Student: The target is a Roadblock/LC7 domain-containing protein from a Nitrosopumilaceae archaeon.

Target sequence: MLSLLPAQITETLDKECAKWLKRSNVIFIRVLNPLGRPVSGGFKDKAPKMSKEREKTLFSQLRLDSTMRKEFNEYLGELDYTIAKRKKMTVISVPITDYLVVVAVKNEENAKKLAEKLIIKFGKIFA

Starting antibody Fv, numbered sequentially along each chain: VH: QVQLVESGGGVVQPGRSLRLSCAASGFTFSNYNMHWVRQAPGKGLEWVAVMFSYGQTIDYVDSVKGRFTISRDNSKNTLYLQMNRLRAEDTAVYYCARSIFEVRRSKSPFLFPGMDVWGQGTTVTVSS VL: DIQMTQSPSSLSASVGDRVTITCRASQGVVKLLGWYQQKPGKAPKRLIYAASRLASGVPSRFSGSGSGTEFTLTISSVQPEDFVTYYCLQDFDTPETFGGGTKVEIK

Modelled complex:
Amino acid sequence: MLSLLPAQITETLDKECAKWLKRSNVIFIRVLNPLGRPVSGGFKDKAPKMSKEREKTLFSQLRLDSTMRKEFNEYLGELDYTIAKRKKMTVISVPITDYLVVVAVKNEENAKKLAEKLIIKFGKIFA
Amino acid sequence: QVQLVESGGGVVQPGRSLRLSCAASGFTFSNYNMHWVRQAPGKGLEWVAVMFSYGQTIDYVDSVKGRFTISRDNSKNTLYLQMNRLRAEDTAVYYCARSIFEVRRSKSPFLFPGMDVWGQGTTVTVSS
Amino acid sequence: DIQMTQSPSSLSASVGDRVTITCRASQGVVKLLGWYQQKPGKAPKRLIYAASRLASGVPSRFSGSGSGTEFTLTISSVQPEDFVTYYCLQDFDTPETFGGGTKVEIK
Repeated sequence: MLSLLPAQITETLDKECAKWLKRSNVIFIRVLNPLGRPVSGGFKDKAPKMSKEREKTLFSQLRLDSTMRKEFNEYLGELDYTIAKRKKMTVISVPITDYLVVVAVKNEENAKKLAEKLIIKFGKIFA
Repeated sequence: QVQLVESGGGVVQPGRSLRLSCAASGFTFSNYNMHWVRQAPGKGLEWVAVMFSYGQTIDYVDSVKGRFTISRDNSKNTLYLQMNRLRAEDTAVYYCARSIFEVRRSKSPFLFPGMDVWGQGTTVTVSS
Repeated sequence: DIQMTQSPSSLSASVGDRVTITCRASQGVVKLLGWYQQKPGKAPKRLIYAASRLASGVPSRFSGSGSGTEFTLTISSVQPEDFVTYYCLQDFDTPETFGGGTKVEIK
């Protein structure tokens, strides 16, 4: 059974996600629970339109992909992040505890640096 | 034995520059975040700057932005603080310190132990 | 920036007393609050990290509690070597910020 996040943690996640959404090149940020359901974040107002069902599918797939990659942590070391470069955007996924932080950005020249900033900030929130 | 040793402090006139060094030994330097913290005579501690090991992310306290530059040379296990356009209010003992994210396999993969090892400090005096 | 208000700025105590020092953050820092001890002429020494975790080699008379915006360092029975200065530090956000310090003096 998934435990609910404490209200203080959820509030801190919401504030941090709001800061990320103010960045000019961010399309969306989401914090996903172990079932792939969003617990924080959202889309920027001008983000590409996608049905609610397509959003759920996308996030479920990202959650599953992250979970499958953790299987090899014992042999390859802990998974820090993944970066998926697409024609329209770059999707950065950062597993922290049993949660997944996902950010989509346009025209990003330094996705590695963004991933590392996500690890530091969200790692501190879940500490 | 984990050790940090600062050097490069001295007496300088306002407007001049100094470069502080912090020599690290006894640990894998490139894995650690490195900080500068200062303490003016008779005053409390003031955090000055950090360079995170992860991504080489840098930040400073506002009063030194544009004047101070933190850098590191992992091949020499040395942290630097270049201090330009020094002011009287920069007079302080300058400490370097390390911190790290601890990765655990259990429920909480990250732990932030704070600044666990500090140097002995080097004194910077800015006066006419 | 997150401001840390540490109180009291000084206090007097006798050996064996229970001492309590408080830090209040201007915004929530979760549990990313450390306590540091500084003896005159020496570098600070970490006592407590993550609000409540005792650093290695630190006597068990030191304890920390709190989360969010209010934090407490407690010394259960003050010893002669504890009459020094203490600082809290939030390391949730940069710039990291110290409290103003508390000097513990012998009565």

Tutor: All structures and binding outcomes here are computed, and none has been checked by experiment.

Student: What happens with heavy p.Gly55Gln, heavy p.Phe112Trp and light p.Leu32Arg?

Tutor: They are predicted to weaken binding greatly. In the parent sequence, heavy Gly55 hydrogen-bonds through its backbone to target Glu116, heavy Phe112 rests on target Gly123, Lys124 and Ala127, and light Leu32 also meets that lysine. The variant has no reliable placement. Larger side chains may crowd the site, and arginine may repel the lysine, but the effects cannot be separated.

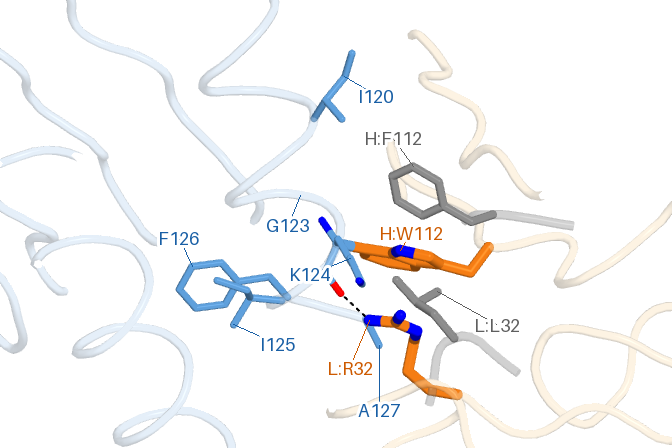
Heavy p.Phe112Trp and light p.Leu32Arg near target Gly123, Lys124 and Ala127, with old side chains gray, new ones orange and target residues blue. Here and below, any dashes link polar atoms that lie close in one sampled model; the discussion ignores those that don't recur across predictions.

Student: How about heavy p.Phe52Tyr, light p.Val30Leu and light p.Asp91Glu?

Tutor: The modelled interface improves, and this becomes the parent sequence. In CDR-H2, heavy Tyr52 keeps the ring's contact with target Ile120 and adds packing and a hydrogen bond to Lys124. In CDR-L1, valine only grazed target Ile9, Thr12 and Ile125, whereas the longer leucine settles against all three and Gln8. Light Glu91 retains the backbone hydrogen bond to target Lys124. The first two swaps offer plausible explanations, though neither is isolated.

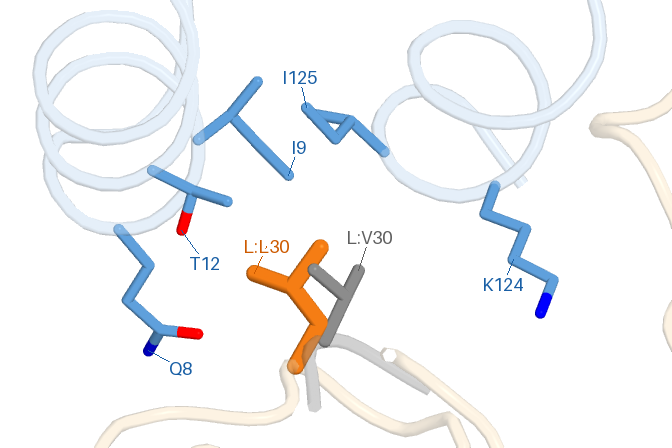
Light p.Val30Leu beside target Gln8, Ile9, Thr12 and Ile125.

Student: And heavy p.Thr57Lys with light p.Asp93Gly and light p.Glu96Trp?

Tutor: Predicted binding weakens sharply. Heavy Thr57 lay against target Lys117 and Ile120, light Asp93 formed salt bridges with target Lys19 and Lys121, and light Glu96 skimmed target Lys124. No dependable pose emerges, but removing two acids and adding a base probably suits this lysine-rich face poorly.

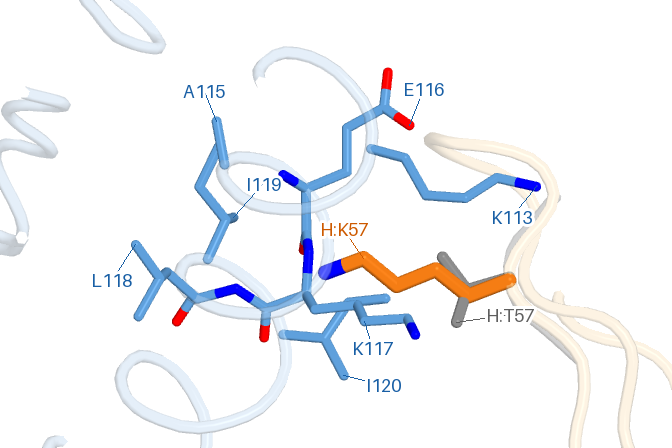
Heavy p.Thr57Lys laid onto the parent's pose near target Lys113, Glu116, Lys117 and Ile120.

Student: What do heavy p.Tyr54Arg, light p.Leu32Phe and light p.Phe92Asp do?

Tutor: The modelled interface deteriorates severely. Heavy Tyr54 hydrogen-bonded to target Asp80 and packed against it, Glu116 and Ile119. Light Leu32 touched target Lys124, and light Phe92 covered target Thr12 and Ile125. The new arrangement is too uncertain to read, though replacing two aromatic rings with charged groups may sacrifice useful nonpolar contact.

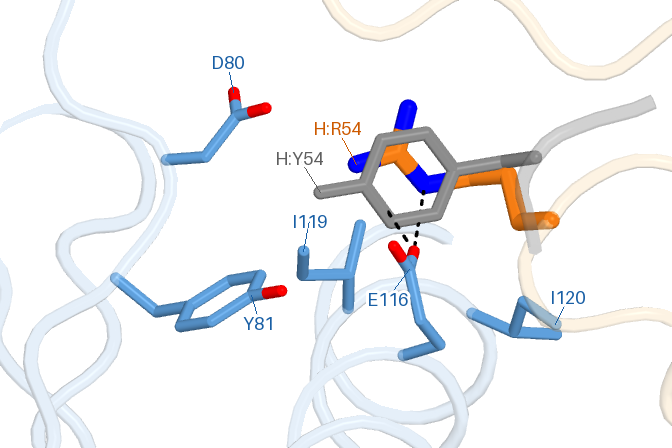
Heavy p.Tyr54Arg near target Asp80, Glu116 and Ile119.

Student: Suppose we take heavy p.Tyr52Gln, heavy p.Phe112Met and light p.Asp93Arg?

Tutor: Binding is predicted to be much weaker, with no trustworthy pose. The swaps remove both heavy-chain rings that met target Lys124, and put a positive charge where light Asp93 paired with target Lys19 and Lys121. Lost packing and repulsion could both contribute.

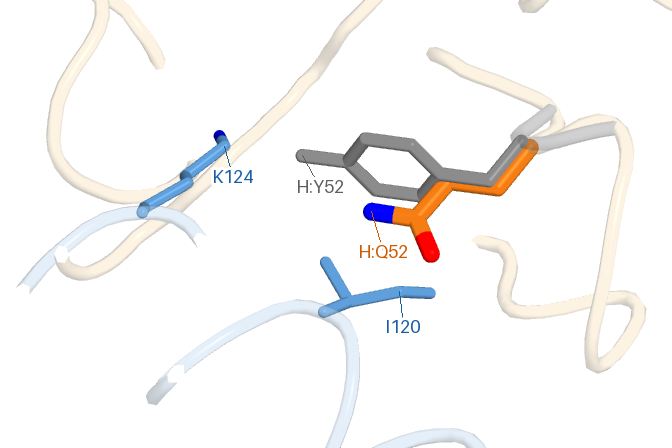
Heavy p.Tyr52Gln laid onto the parent's pose beside target Ile120 and Lys124.

Student: What about heavy p.Gln56Gly and heavy p.Thr57Ile?

Tutor: This pair is predicted to strengthen binding and joins the parent sequence. Heavy position 56 has no consistent target contact either way. Heavy Ile57 keeps threonine's contacts with target Lys117 and Ile120 and extends to Lys113 and Glu116. Those charged residues have hydrocarbon stems that an isoleucine can lean on. Heavy Gly55 also gains a backbone hydrogen bond to target Lys113, and heavy Val103 meets target Ile119. The new glycine may help by letting the loop adjust.

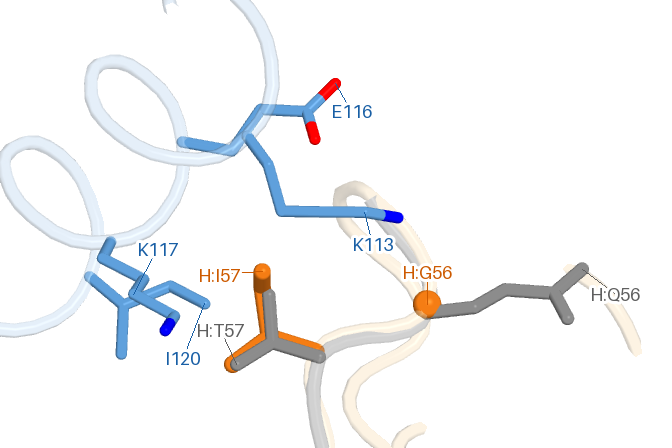
Heavy p.Thr57Ile and p.Gln56Gly beside target Lys113, Glu116, Lys117 and Ile120.

Student: How do heavy p.Tyr52Phe and heavy p.Phe110Tyr fare?

Tutor: The modelled interface deteriorates. Heavy Phe52 still touches target Ile120, but loses its packing and hydrogen bond with Lys124. In CDR-H3, the ring at 110 trades target Ala127 for Ile96 and Gly123. Heavy Gly55 loses its bond to target Lys113, and light Phe92 its hold on target Lys121. This fits a useful role for the heavy Tyr52 hydroxyl, although the second swap clouds the comparison.

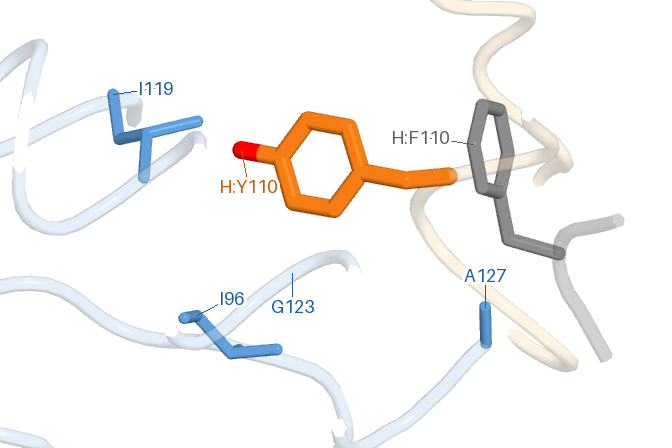
Heavy p.Phe110Tyr among target Ile96, Ile119, Gly123 and Ala127.

Student: And heavy p.Tyr54Ile, heavy p.Gly55Asp and light p.Leu30Val?

Tutor: Predicted binding drops steeply. Heavy Ile54 keeps only target Glu116, giving up Ile119 and the hydrogen bond to Asp80. Heavy Asp55 loses the backbone bond to target Lys113 and brings its negative charge close to Glu116. The shorter light Val30 retains target Ile9 and Thr12 but misses Gln8 and Ile125. Each swap has a plausible cost.

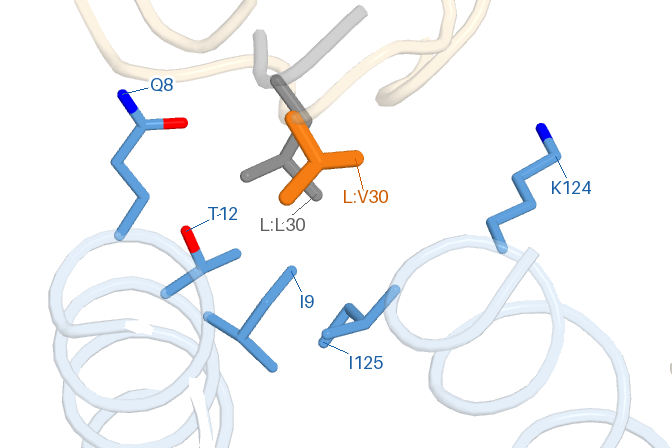
Light p.Leu30Val beside target Gln8, Ile9, Thr12 and Ile125.

Student: What follows from heavy p.Gly55Asn, heavy p.Arg105Tyr and light p.Phe92Met?

Tutor: The modelled interface deteriorates greatly. Heavy Tyr105 does gain contacts: arginine hardly reached the target, while tyrosine packs against Glu78, Leu79 and Pro95 and hydrogen-bonds to the backbone of Leu79 and Asp80. But heavy Asn55 loses the bond to target Lys113, heavy Tyr54 lets go of target Asp80, and light Met92 makes only glancing contact where phenylalanine held target Thr12, Lys121 and Ile125. A local gain can come with a poorer overall fit.

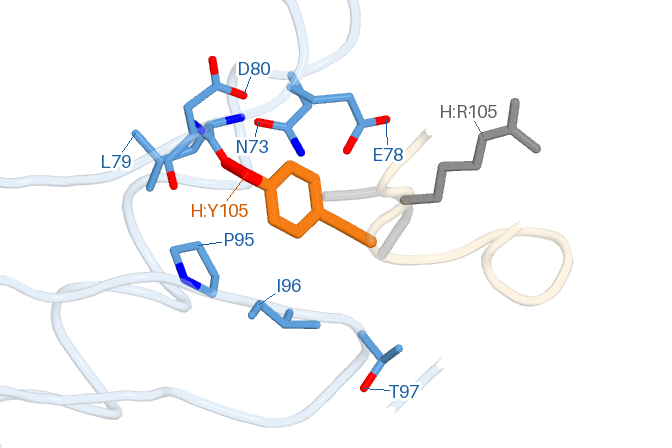
Heavy p.Arg105Tyr near target Glu78, Leu79, Asp80 and Pro95, with the old binder laid onto the new pose.

Student: How about heavy p.Phe101Trp, heavy p.Arg104Ser and light p.Asp93Glu?

Tutor: These are predicted to weaken binding. Heavy Trp101 adds target Ile119 and Lys124 to phenylalanine's contact with Ile120. However, heavy Arg104 hydrogen-bonded to the backbone of target Leu79 and Pro95 and packed against Asp80 and Pro95, while serine merely brushes Glu78. Light Glu93 keeps the salt bridge to target Lys19 but loses Lys121, suggesting that the acid's length matters as well as its charge.

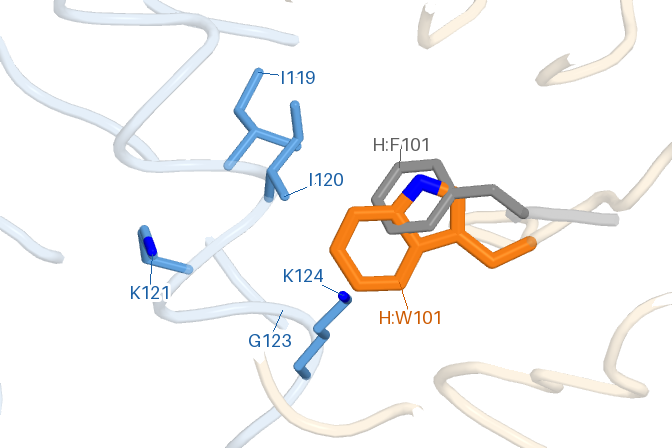
Heavy p.Phe101Trp near target Ile119, Ile120 and Lys124.

Student: What of heavy p.Tyr52Trp, heavy p.Arg104Glu and light p.Asp93Gly?

Tutor: A large loss of binding is predicted, and the antibody finds no convincing position. Tryptophan lacks the hydroxyl that heavy Tyr52 offered target Lys124, glutamate puts a negative charge where heavy Arg104 met target Asp80, and glycine cannot make light Asp93's two salt bridges. Any of these could matter.

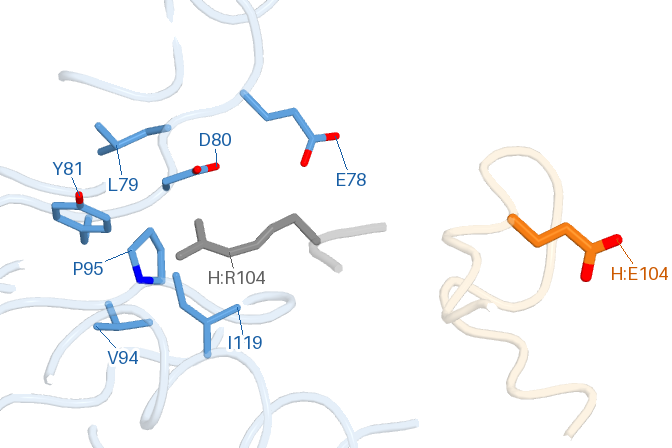
Heavy p.Arg104Glu laid onto the parent's pose near target Glu78, Leu79, Asp80 and Pro95.

Student: And heavy p.Phe110Ala, heavy p.Phe112Trp and light p.Glu91Pro?

Tutor: The modelled interface deteriorates. Heavy Ala110 still touches target Ala127, but heavy Trp112 keeps only that residue, losing Gly123 and Lys124. Light Pro91 preserves the backbone hydrogen bond to target Lys124, as both acids did. Light Phe92 loses target Lys121, while heavy Val103 and Arg104 pick up target Ile96 and Thr97, respectively. The bigger ring at heavy 112 seems to fit less well.

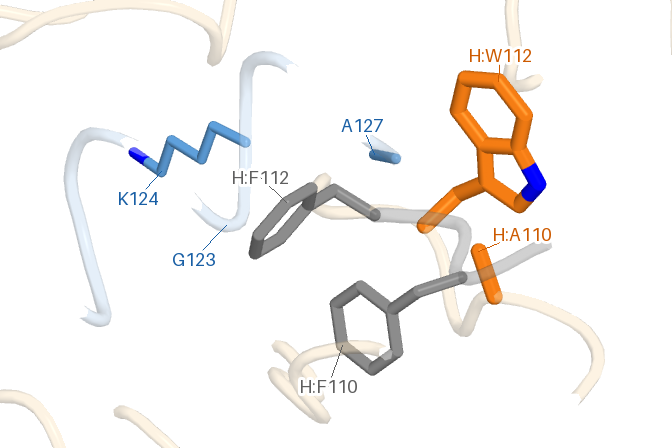
Heavy p.Phe110Ala and p.Phe112Trp beside target Gly123, Lys124 and Ala127.

Student: What happens with heavy p.Ile57Ser, heavy p.Arg105Tyr and light p.Phe92Val?

Tutor: Predicted binding weakens greatly. Heavy Ser57 only skims the helix that isoleucine packed against, and light Val92 gives up phenylalanine's close contacts with target Thr12, Lys121 and Ile125. Heavy Tyr105 packs against target Glu78 alone this time. A salt bridge appears between heavy Asp59 and target Lys121, but it apparently cannot make up for shrinking two hydrophobic side chains.

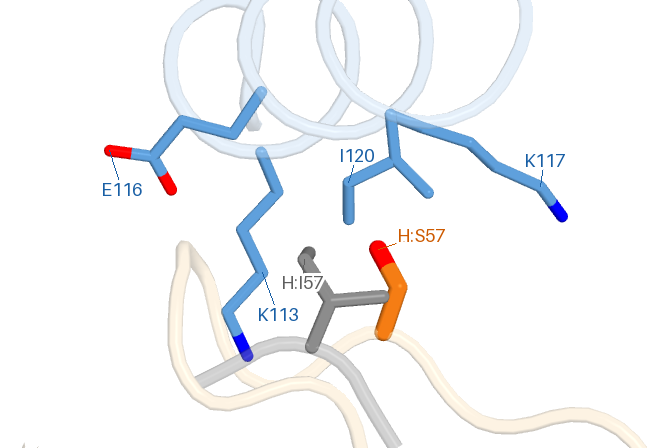
Heavy p.Ile57Ser facing target Lys113, Glu116, Lys117 and Ile120.

Student: How do heavy p.Ile57Phe and heavy p.Arg104Glu compare?

Tutor: Here the modelled interface deteriorates sharply. Heavy Phe57 retains target Lys117 and Ile120 but loses Lys113 and Glu116, and heavy Gly55's hydrogen bond disappears. Shape may therefore count as well as hydrophobicity. Heavy Glu104 makes no lasting contact where arginine engaged target Leu79, Asp80 and Pro95, perhaps because that loop is acidic.

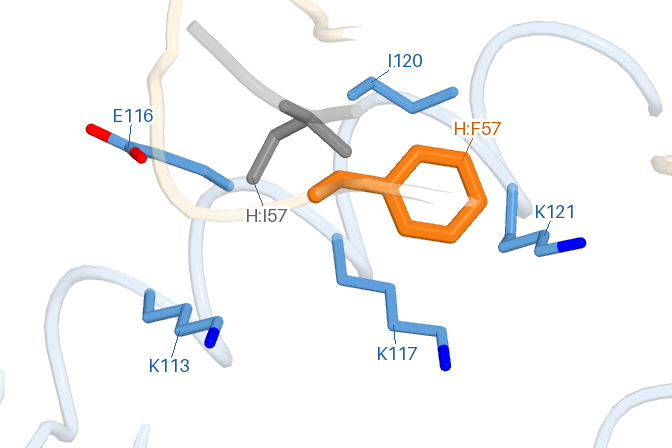
Heavy p.Ile57Phe near target Lys113, Glu116, Lys117 and Ile120.

Student: And heavy p.Tyr52Asp with heavy p.Ile57Arg?

Tutor: They are predicted to weaken binding severely, leaving the pose unresolved. Both original side chains packed against target Ile120, so charged replacements probably cover it poorly. Arginine would also approach target Lys113 and Lys117.

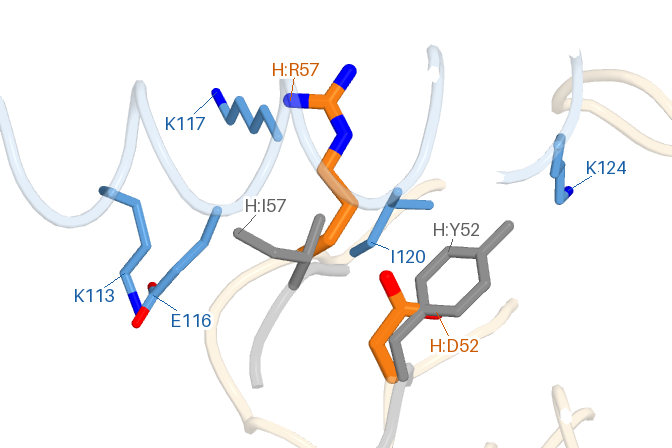
Heavy p.Ile57Arg and p.Tyr52Asp laid onto the parent's pose near target Lys113, Lys117, Ile120 and Lys124.

Student: What about heavy p.Arg104Lys, heavy p.Ser106Gly and light p.Phe92Leu?

Tutor: The modelled interface improves, and all three enter the parent sequence. The contacts do not readily explain it. Heavy Lys104 stays positive but loses arginine's hydrogen bonds and only grazes target Glu78. Heavy position 106 has no steady contact before or after. Light Leu92 keeps target Thr12 while losing Lys121 and Ile125. Light Thr94 gains a hydrogen bond to target Lys121, though light Asp93 now approaches the similarly charged target Glu16. Evidently the old contacts of heavy Arg104 and light Phe92 are dispensable in this combination.

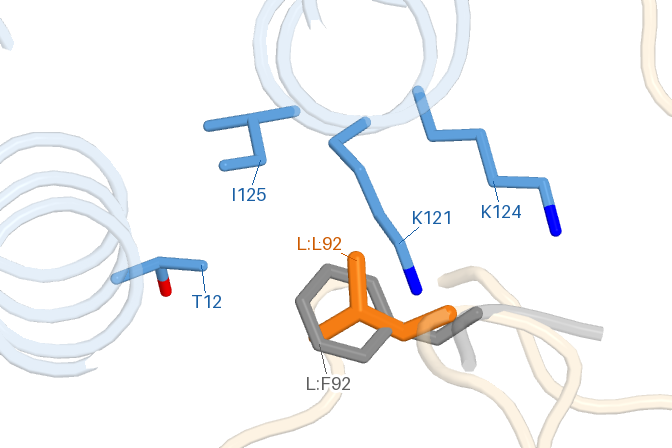
Light p.Phe92Leu near target Thr12, Lys121, Lys124 and Ile125.

Student: And heavy p.Ile57Glu, heavy p.Phe110Leu and light p.Leu30Tyr?

Tutor: Predicted binding falls steeply, with no reliable pose to inspect. Glutamate may clash in charge with target Glu116, which heavy Ile57 touched. Leucine may not span target Ile96, Gly123 and Ala127 as heavy Phe110 did. Tyrosine may be too bulky for light Leu30's place against target Gln8, Ile9, Thr12 and Ile125.

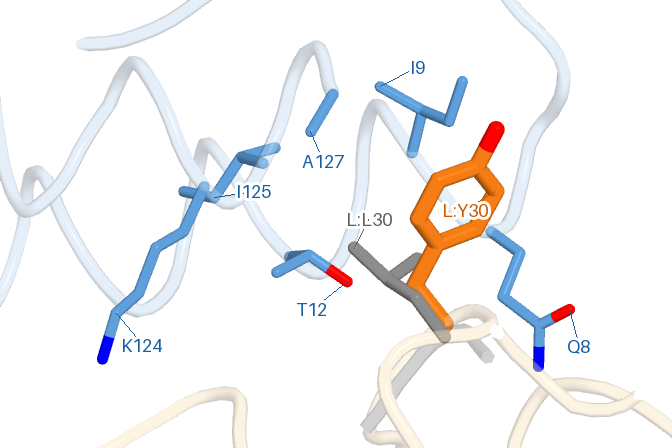
Light p.Leu30Tyr near target Gln8, Ile9, Thr12 and Ile125.

Student: Which design comes out best overall?

Tutor: The one carrying heavy p.Phe52Tyr, p.Gln56Gly, p.Thr57Ile, p.Arg104Lys and p.Ser106Gly, with light p.Val30Leu, p.Asp91Glu and p.Phe92Leu. Its interface is modelled with confidence, and it is predicted to bind far better than the starting antibody.

Its sequence is: VH: QVQLVESGGGVVQPGRSLRLSCAASGFTFSNYNMHWVRQAPGKGLEWVAVMYSYGGIIDYVDSVKGRFTISRDNSKNTLYLQMNRLRAEDTAVYYCARSIFEVKRGKSPFLFPGMDVWGQGTTVTVSS VL: DIQMTQSPSSLSASVGDRVTITCRASQGVLKLLGWYQQKPGKAPKRLIYAASRLASGVPSRFSGSGSGTEFTLTISSVQPEDFVTYYCLQELDTPETFGGGTKVEIK

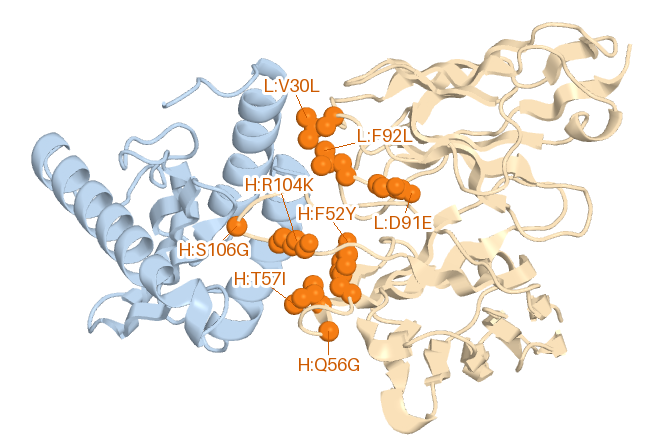
The whole final complex, with the target pale blue, the binder pale orange and side chains that differ from the start as orange spheres.

Student: So what does this target want from a binder?

Tutor: The predictions favor well-fitted hydrophobic side chains along the target helix running through Lys113 to Ile125, with polar partners for its lysines. In the heavy chain, that means Tyr52 on target Ile120 and Lys124, Ile57 across Lys113, Glu116, Lys117 and Ile120, and a small Gly55 bonding to Lys113. Heavy Phe110 and Phe112 cover the helix's end around target Ala127. At the acidic target loop, heavy Tyr54 hydrogen-bonds to Asp80 and heavy Arg105 forms a salt bridge with it, while heavy 104 seems to prefer a positive charge.

In the light chain, they favor Leu30 against target Ile9, Thr12 and Ile125, Leu92 on Thr12, and Leu32 on Lys124, which also bonds to the backbone of light 91. Light Asp93 pairs with target Lys19 and Lys121, and light Thr94 adds a hydrogen bond to the latter.

They disfavor charged replacements at heavy 52, 54 and 57, any enlargement of heavy 55, an acid at heavy 104, loss of light Asp93, and larger rings chosen merely to add contact. Since every variant combines swaps, each single-position preference remains an inference.